# Designing a nanobody against glycine cleavage system H protein

The target is glycine cleavage system H protein from Crossiella.

Target sequence: MFVDFQTLRFTRDHTWVRHRGDTLRVGLTDVLTRGLTDLVEVGLPPLGGDVHLLAPCGFLATRTWFGDLFAPMSGLVVERNERLFDDPGLIVRDPYDTGWLFEIRTTGDPLLDTLDGADYLELVSQVP

Starting nanobody, numbered sequentially rather than by an antibody scheme: DVQLVESGGGLVQPGGSLRLSCAASGFTISSYAMGWFRQAPGKEREFIGAIFVVGDIIYYEVSEKGRFTISRDNSKNTLYLQMNSLRPEDTAVYYCAAHDSSQILSLELYWGQGTLVTVSS

Predicted starting complex, target first:
């Protein structure tokens, strides 16, 4: 799979962020999703609700693992990928396109606490 | 140090009830996702369900919903699993687990040592 990492920003929580006009689209990187064997449920933040940087905003559940989903930045949720409620496996099969999670609108500098592709690749290469 | 200690297991007759407890130390359970697994003899570990920080949402994986109820008491820093209408098939070691709330997202869980539930006449 070819991914244009130059157009994406990343977090240490293995999320990616892509500009879409005046909104930001959020998803999970394949570094994380490869470990989500048998993903059975995803919880997304409510449409019209706020999310807060580094605060829980949703959840993921597999047959062998569960965890909270954390927001990559603060903002207002303006769209959700509702296909995931019927097919959470999209997150694993196509994490950078159809497996996106939600979109937010923010008024600050959305890139302030994110990594570019080179810095993210450096981060993940340090896994022992 | 994060530590999870399960209790409340034992021998129970079919149709009986048990409440399992998971006492947590080293963290505040209201800030973590918490859940239960079980492992029957000769079988793979099975996810029962979890309670998440977002809105205290509770998710149940197995078809035992209605018989099993997950709850927590933040004042006692304790997670519970109420099991009703127990069957021999529910015989297993029951494990408490918590999702690491560090800033680095991890696919690891903290685990308790487990508590044995035996359902037999």
């Amino acid at each position: 799979m070819f991914v244009d990492f130059q157009t994406l920003r990343f977090t240490r929580d293995h999320t990616w962020v892509r500009h879409r006009g005046d909104t930001l689209r959020v998803g999970l990187t394949d570094v994380l999703t490869r470990g989500l064997t048998d993903l059975v449920e995803v919880g997304l933040p409510p449409l019209g609700g706020d999310v807060h940087l580094l605060a829980p905003c949703g959840f993921l559940a597999t047959r062998t693992w569960f965890g909270d989903l954390f927001a990559p930045m603060s903002g207002l949720v303006v769209e959700r990928n509702e296909r995931l409620f019927d097919d959470p496996g999209l997150i694993v099969r196509d994490p950078y396109d159809t497996g996106w999670l939600f979109e937010i609108r923010t008024t600050g500098d959305p890139l302030l606490d994110t990594l570019d592709g080179a810095d993210y690749l450096e981060l993940v290469s340090q896994v022992p | 140090d994060v530590q999870l200690v399960e209790s409340g297991g034992g021998l129970v007759q079919p149709g009986g009830s048990l409440r399992l407890s998971c006492a947590a130390s080293g963290f505040t359970i209201s800030s973590y996702a918490m859940g239960w697994f079980r492992q029957a003899p000769g079988k793979e570990r099975e996810f029962i369900g979890a309670i998440f920080v977002v809105g205290d949402i509770i998710y149940y994986e197995v078809s035992e919903k209605g018989r099993f109820t997950i709850s927590r008491d933040n004042s006692k820093n304790t997670l519970y699993l109420q099991m009703n209408s127990l069957r021999p098939e529910d015989t297993a070691v029951y494990y408490c687990a918590a999702h690491d709330s560090s800033q680095i997202l991890s696919l690891e869980l903290y685990w308790g040592q487990g508590t044995l539930v035996t359902v037999s006449s």

Structures and outcomes here are computed, so each verdict reflects a predicted interface score, not a measured affinity.

## Around target Phe66 and Phe59

The first design makes Gly35Arg in the nanobody's CDR1, where the glycine grazes target Phe66. Computed binding drops sharply, and no reliable pose emerges. There is probably no room for a long, charged side chain here. The starting nanobody remains the template, the best design so far.

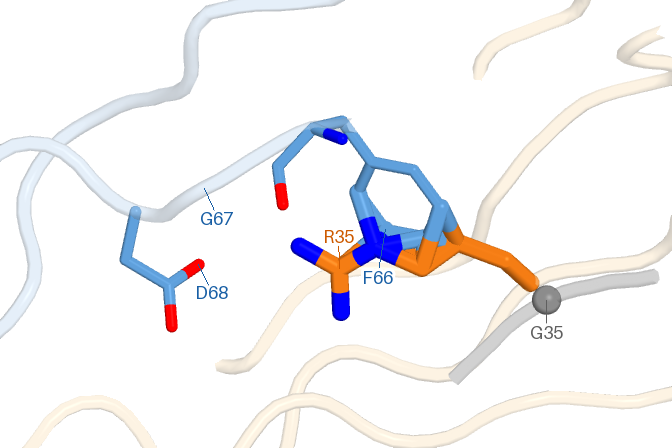
Gly35Arg near target Phe66, Gly67 and Asp68, with the old residue gray, the new one orange and the target's residues blue. The close-ups each come from a single predicted structure, whose polar contacts are dashed; the discussion ignores those that don't recur across predictions.

Val54Ala/Leu109Phe changes a CDR2 valine lying against target Pro56, Cys57 and Gly58, and a CDR3 leucine against target Trp65 and Phe66. The score is essentially level, so the template stays. Both new residues keep those partners, suggesting some latitude in size among nonpolar side chains.

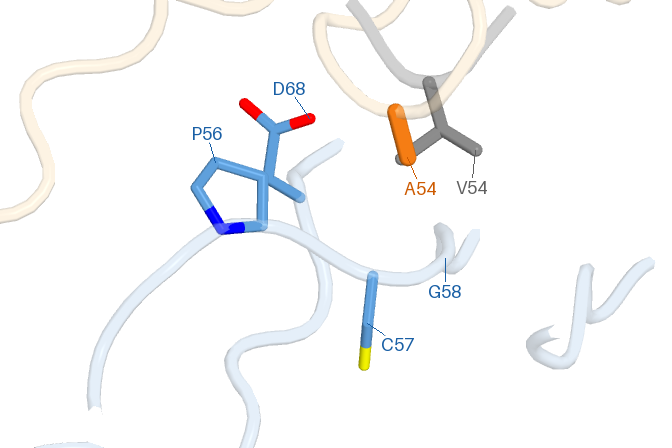
Val54Ala beside target Pro56, Cys57 and Gly58.

In CDR2, Phe52His/Tyr59Arg replaces two rings, the first covering target Phe59 and Phe66 through Asp68, the second target Val40, Glu41 and Ala61. The result is a predicted loss. His52 keeps only target Asp68, and Arg59 merely brushes target Glu41. Polar replacements seem to cover this largely hydrophobic surface poorly.

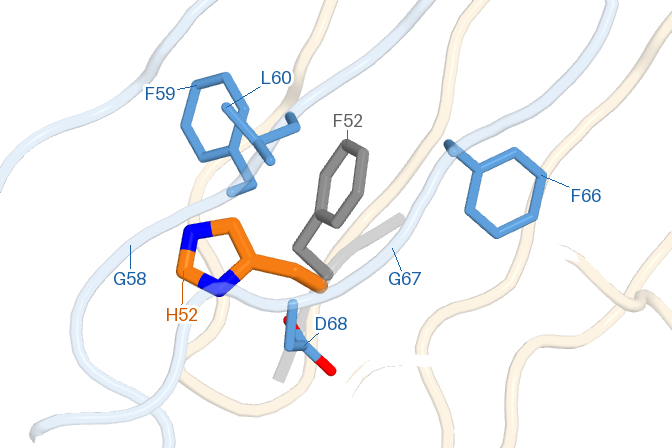
Phe52His with target Phe59, Phe66, Gly67 and Asp68.

## The CDR loops, from target Asp13 to Asp68

Ile104Pro alters a CDR3 residue that skims target Arg12 and Asp13. Computed binding hardly moves, and the change is not kept. Proline settles against target Asp13 and Phe70, so a closer contact need not bring a gain.

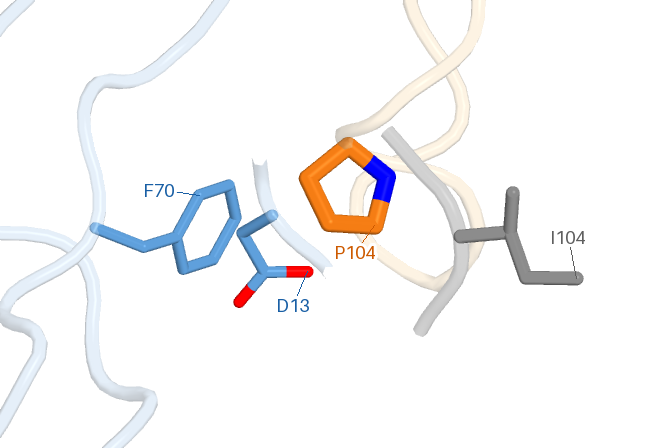
Ile104Pro near target Asp13 and Phe70, with the old binder overlaid on the new pose.

Met34Asn/Ala97Trp/His99Phe changes three neighbors of target Phe66: Met34 grazes it, Ala97 rests on it, and His99 spans target Trp65 through Gly67. The design is far inferior by the score and has no dependable pose. Tryptophan may crowd the interface, or asparagine may unsettle the nanobody's core, but the effects cannot be separated.

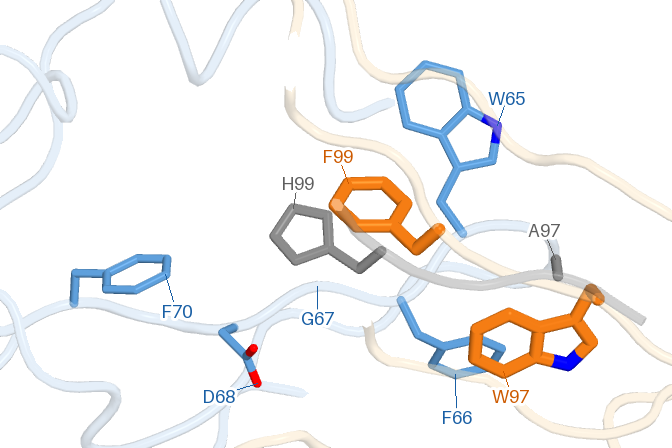
His99Phe and Ala97Trp with target Trp65, Phe66 and Gly67.

Tyr32Lys/Phe52Leu/Ala98Lys replaces the ring over target Phe59 and Phe66, along with Tyr32 and Ala98, which lightly touch target Asp68 and Phe66 respectively. A large predicted loss follows. Leu52 reaches only target Phe59, and neither lysine finds a firm partner. Lost ring packing and unpaired charges could both contribute.

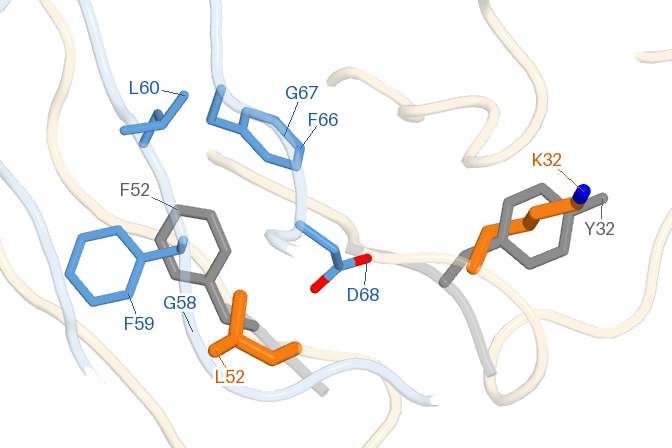
Phe52Leu and Tyr32Lys with target Phe59, Phe66 and Asp68.

In Val53Met/Leu109Glu, the outgoing valine contacts target Pro56 and Asp68, and the leucine target Trp65 and Phe66. Computed binding goes down steeply. Met53 preserves the valine's contacts, whereas Glu109 makes no lasting contact. That points to the charge beside two aromatic rings as the likelier cause.

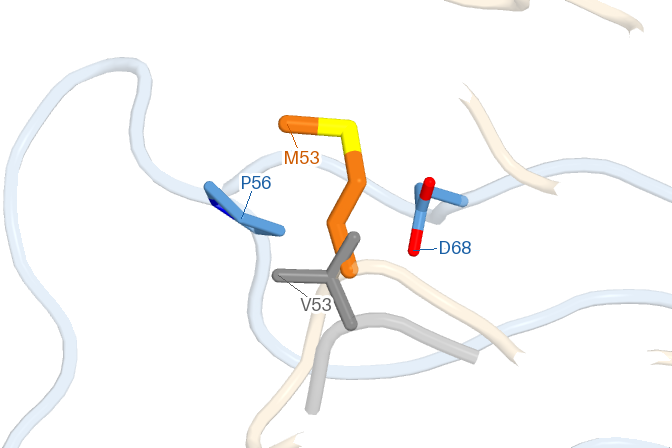
Val53Met beside target Pro56 and Asp68.

Gln103Arg changes a CDR3 residue with no regular partner on the target. The design scores about the same and is set aside. Arginine reaches target Leu54, apparently too peripheral a contact to matter.

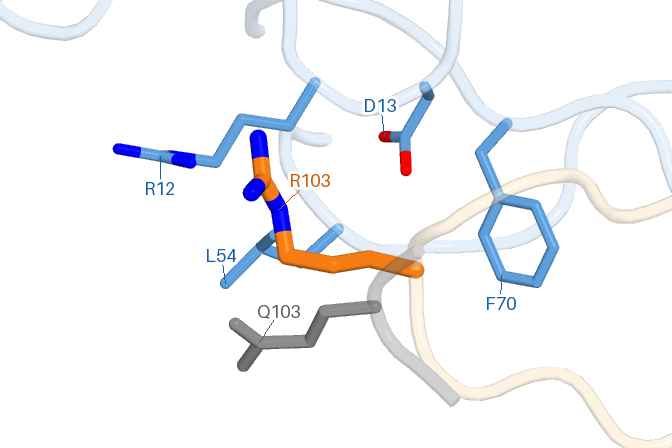
Gln103Arg with target Arg12, Asp13, Leu54 and Phe70.

Ala33Ser adds a hydroxyl to a CDR1 side chain resting on target Phe66. Computed binding goes up, and this design becomes the template. Serine keeps that contact and hydrogen-bonds to target Asp68, which gives up its bond to the backbone of binder Val53. A small donor seems well suited to a spot between a ring and a carboxylate.

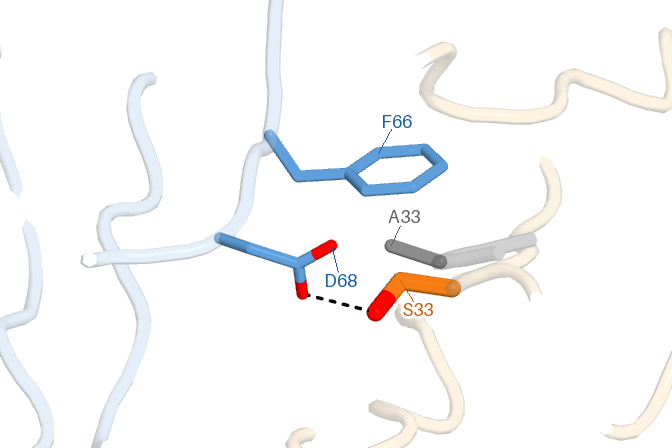
Ala33Ser beside target Phe66 and Asp68.

## CDR3 and the surface around target Trp65 and Phe70

Next comes Met34Ile/His99Tyr/Leu105Gly. In the template, Met34 grazes target Phe66, His99 lies along target Trp65 through Asp68 and hydrogen-bonds to the aspartate, and Leu105 meets target His14. The design is superior by the score, and all three changes carry forward. Tyr99 gives up those hydrogen bonds but reaches target Phe70, while Ile34 and Gly105 make only glancing contact. Broader aromatic packing is a plausible reason, though core packing or loop flexibility could matter too.

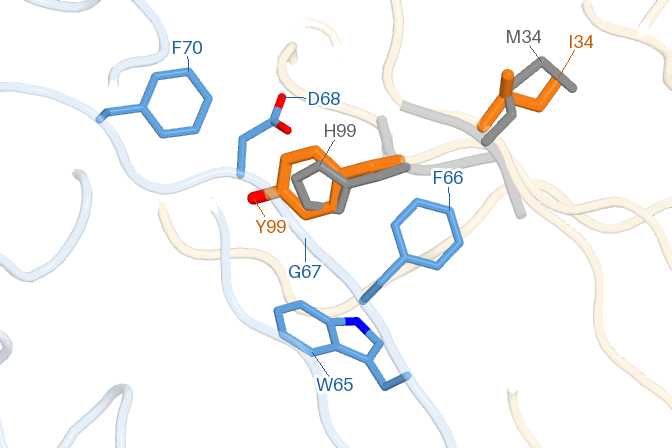
His99Tyr and Met34Ile with target Trp65, Phe66, Asp68 and Phe70.

Phe52Leu/Tyr59Asp/Ile104Leu replaces the phenylalanine on target Phe59 and Phe66, the tyrosine on target Glu41, Phe59 and Ala61, and the isoleucine on target Arg12 and Asp13. Computed binding falls. Leu104 meets target Asp13, Leu54 and Phe70, but Leu52 loses target Phe66 and Asp59 disengages. The missing CDR2 rings probably outweigh any added packing.

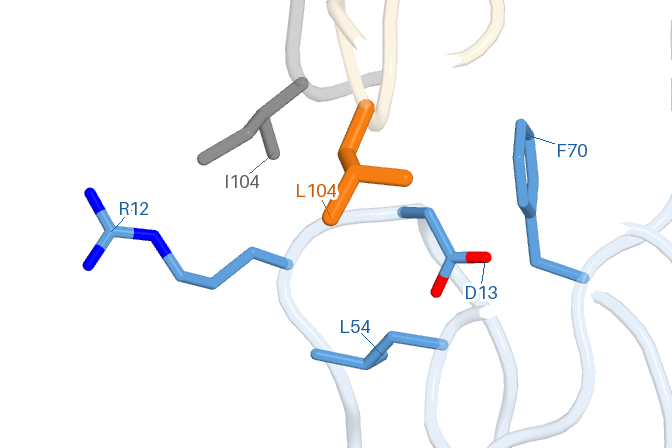
Ile104Leu with target Arg12, Asp13, Leu54 and Phe70.

Leu109Tyr changes only the leucine against target Trp65 and Phe66. It is inferior by the score. Tyrosine still contacts both and even hydrogen-bonds to Trp65 and the Phe66 backbone, but binder Phe37 loses target Thr64 and binder Leu107 loses target Gly35. Since phenylalanine appears tolerated on the starting template, the cost may lie in accommodating the hydroxyl.

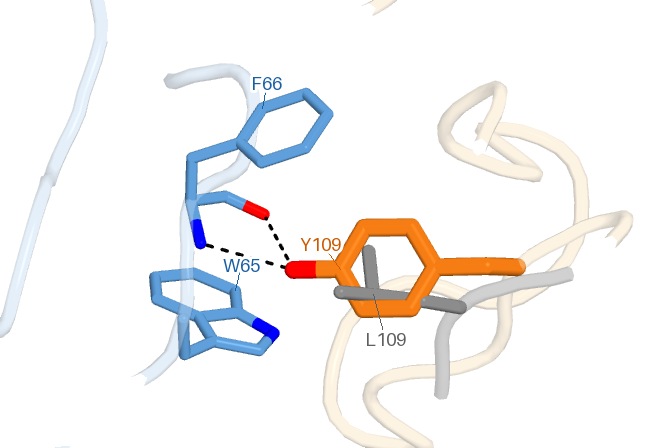
Leu109Tyr beside target Trp65 and Phe66.

Tyr59Phe/Ala97Lys/Ile104His alters the tyrosine over target Glu41, Phe59 and Ala61, an alanine now just brushing target Phe66, and the isoleucine by target Arg12 and Asp13. This brings a predicted loss. The new phenylalanine stays packed and His104 hydrogen-bonds to target Asp13, but binder Tyr99's contact with target Trp65 disappears, as does binder Leu107's backbone bond to it. Lys97 gains no partner and may be displacing CDR3.

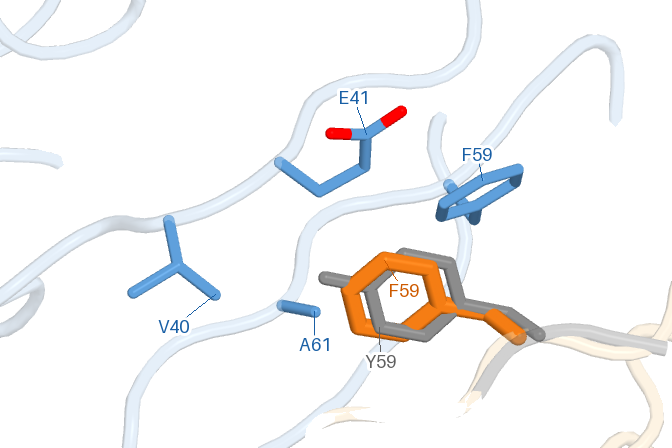
Binder Tyr59Phe with target Val40, Glu41, Phe59 and Ala61.

Gln103Arg returns on the current template, where the glutamine still lacks a partner. Computed binding is about unchanged, and glutamine stays. This time arginine makes no stable contact, consistent with a position on the fringe of the interface.

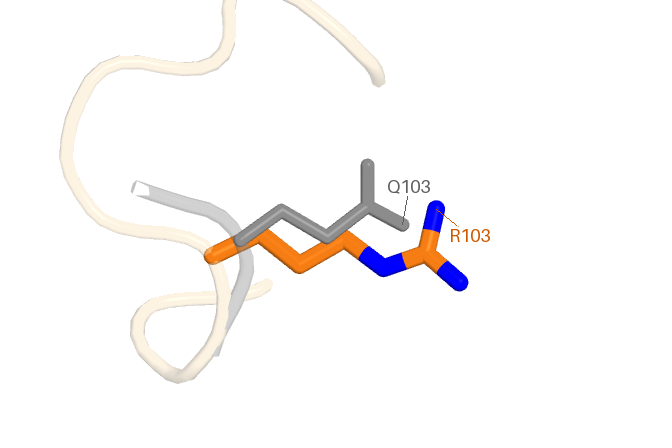
Gln103Arg, with no target residue near enough to draw.

Tyr32Trp/Ile104Pro pairs a CDR1 position lacking steady contact with the isoleucine against target Arg12 and Asp13. The outcome is a predicted gain, and both changes join the template. Pro104 rests on target Asp13, Leu54 and Phe70, binder Ser101 hydrogen-bonds to target Asp68, and binder Tyr99 picks up target Phe66. Trp32 has no consistent partner. Proline may shape CDR3 favorably, but it is neutral alone on the starting template, so Trp32 or the intervening changes may be needed.

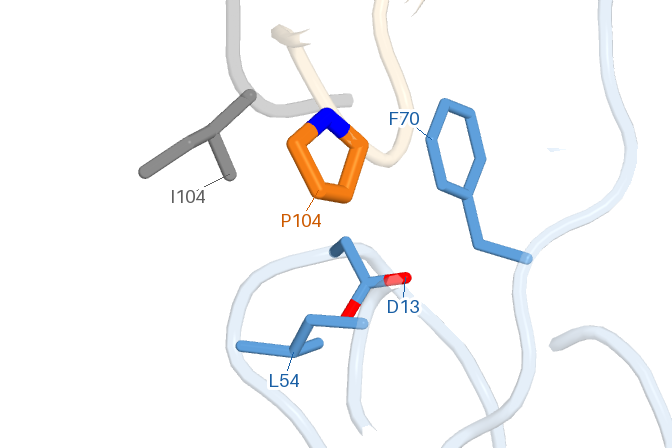
Ile104Pro near target Asp13, Leu54 and Phe70, with the old binder overlaid on the new pose.

## The residues flanking target Phe66

Phe52Val/Ala98Phe/Leu109Arg changes the ring on target Phe59 and Phe66, an alanine grazing Phe66, and the leucine on target Trp65 and Phe66. Computed binding plunges, leaving no trustworthy pose to inspect. Removing hydrophobic cover and adding charge would fit the other losses at positions 52 and 109, although bulk at 98 may also hurt.

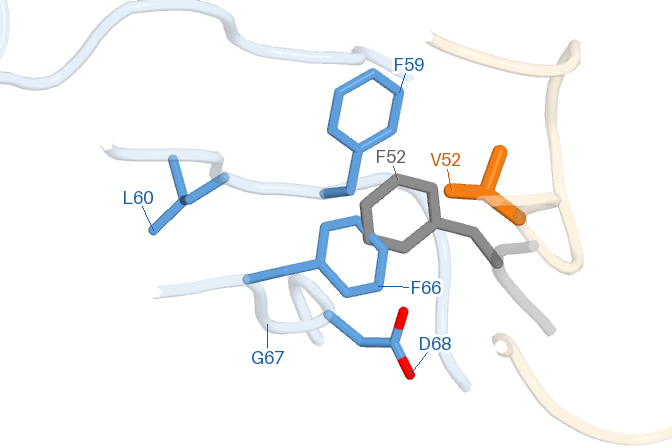
Phe52Val with target Phe59, Leu60 and Phe66.

Ser33Met/Tyr99Phe replaces the serine that touches target Phe66 and bonds to Asp68, and the tyrosine spanning target Trp65 through Asp68 and Phe70. The design is inferior by the score. Phe99 keeps the tyrosine's partners, while Met33 spreads over target Phe59, Phe66 and Gly67 without the hydrogen bond. Binder Phe52 also loses target Phe66, which suggests crowding by methionine, though the tyrosine's missing hydroxyl may contribute.

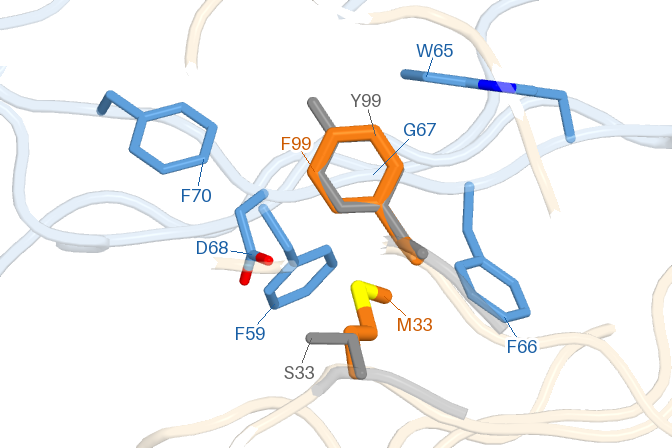
Tyr99Phe and Ser33Met with target Phe59, Trp65, Phe66, Asp68 and Phe70.

## The whole interface

The best design is Tyr32Trp/Ala33Ser/Met34Ile/His99Tyr/Ile104Pro/Leu105Gly. Its computed binding is far above that of the starting nanobody, and its interface is confidently predicted.

Its sequence: DVQLVESGGGLVQPGGSLRLSCAASGFTISSWSIGWFRQAPGKEREFIGAIFVVGDIIYYEVSEKGRFTISRDNSKNTLYLQMNSLRPEDTAVYYCAAYDSSQPGSLELYWGQGTLVTVSS

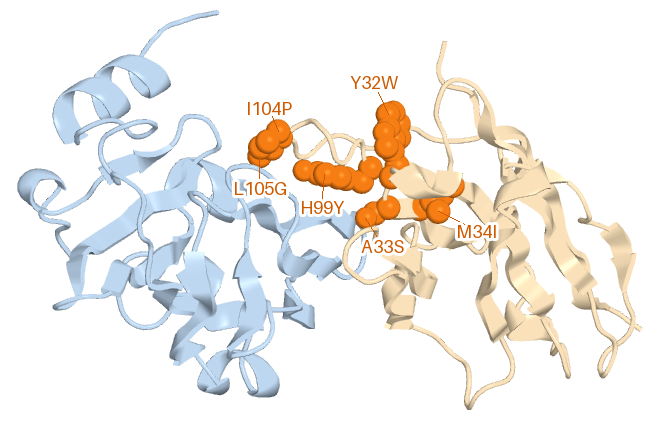
The final complex, with the target pale blue, the binder pale orange and side chains that differ from the start as orange spheres.

The predictions favor a binder that wraps target Trp65 and Phe66 in mostly hydrophobic side chains, here Phe37, Phe47, Ala50, Phe52, Tyr99, Leu107 and Leu109. They favor keeping rings at binder positions 52 and 59 over target Phe59, and a nonpolar residue at 109. The one gain traced to a single change is a small hydrogen-bond donor at 33, facing target Asp68. Binder Tyr99 and Pro104 extend coverage to target Phe70, though their gains appear only alongside other changes.

The designs that score poorly suggest what to avoid: charge at binder positions 35, 59, 97, 98 or 109, bulk at 33, 35, 97 or 98, and loss of the phenyl ring at 52. Most of that evidence comes from combined changes. Overall, the predictions favor adding polar contacts only where the close packing around the target's aromatic residues survives.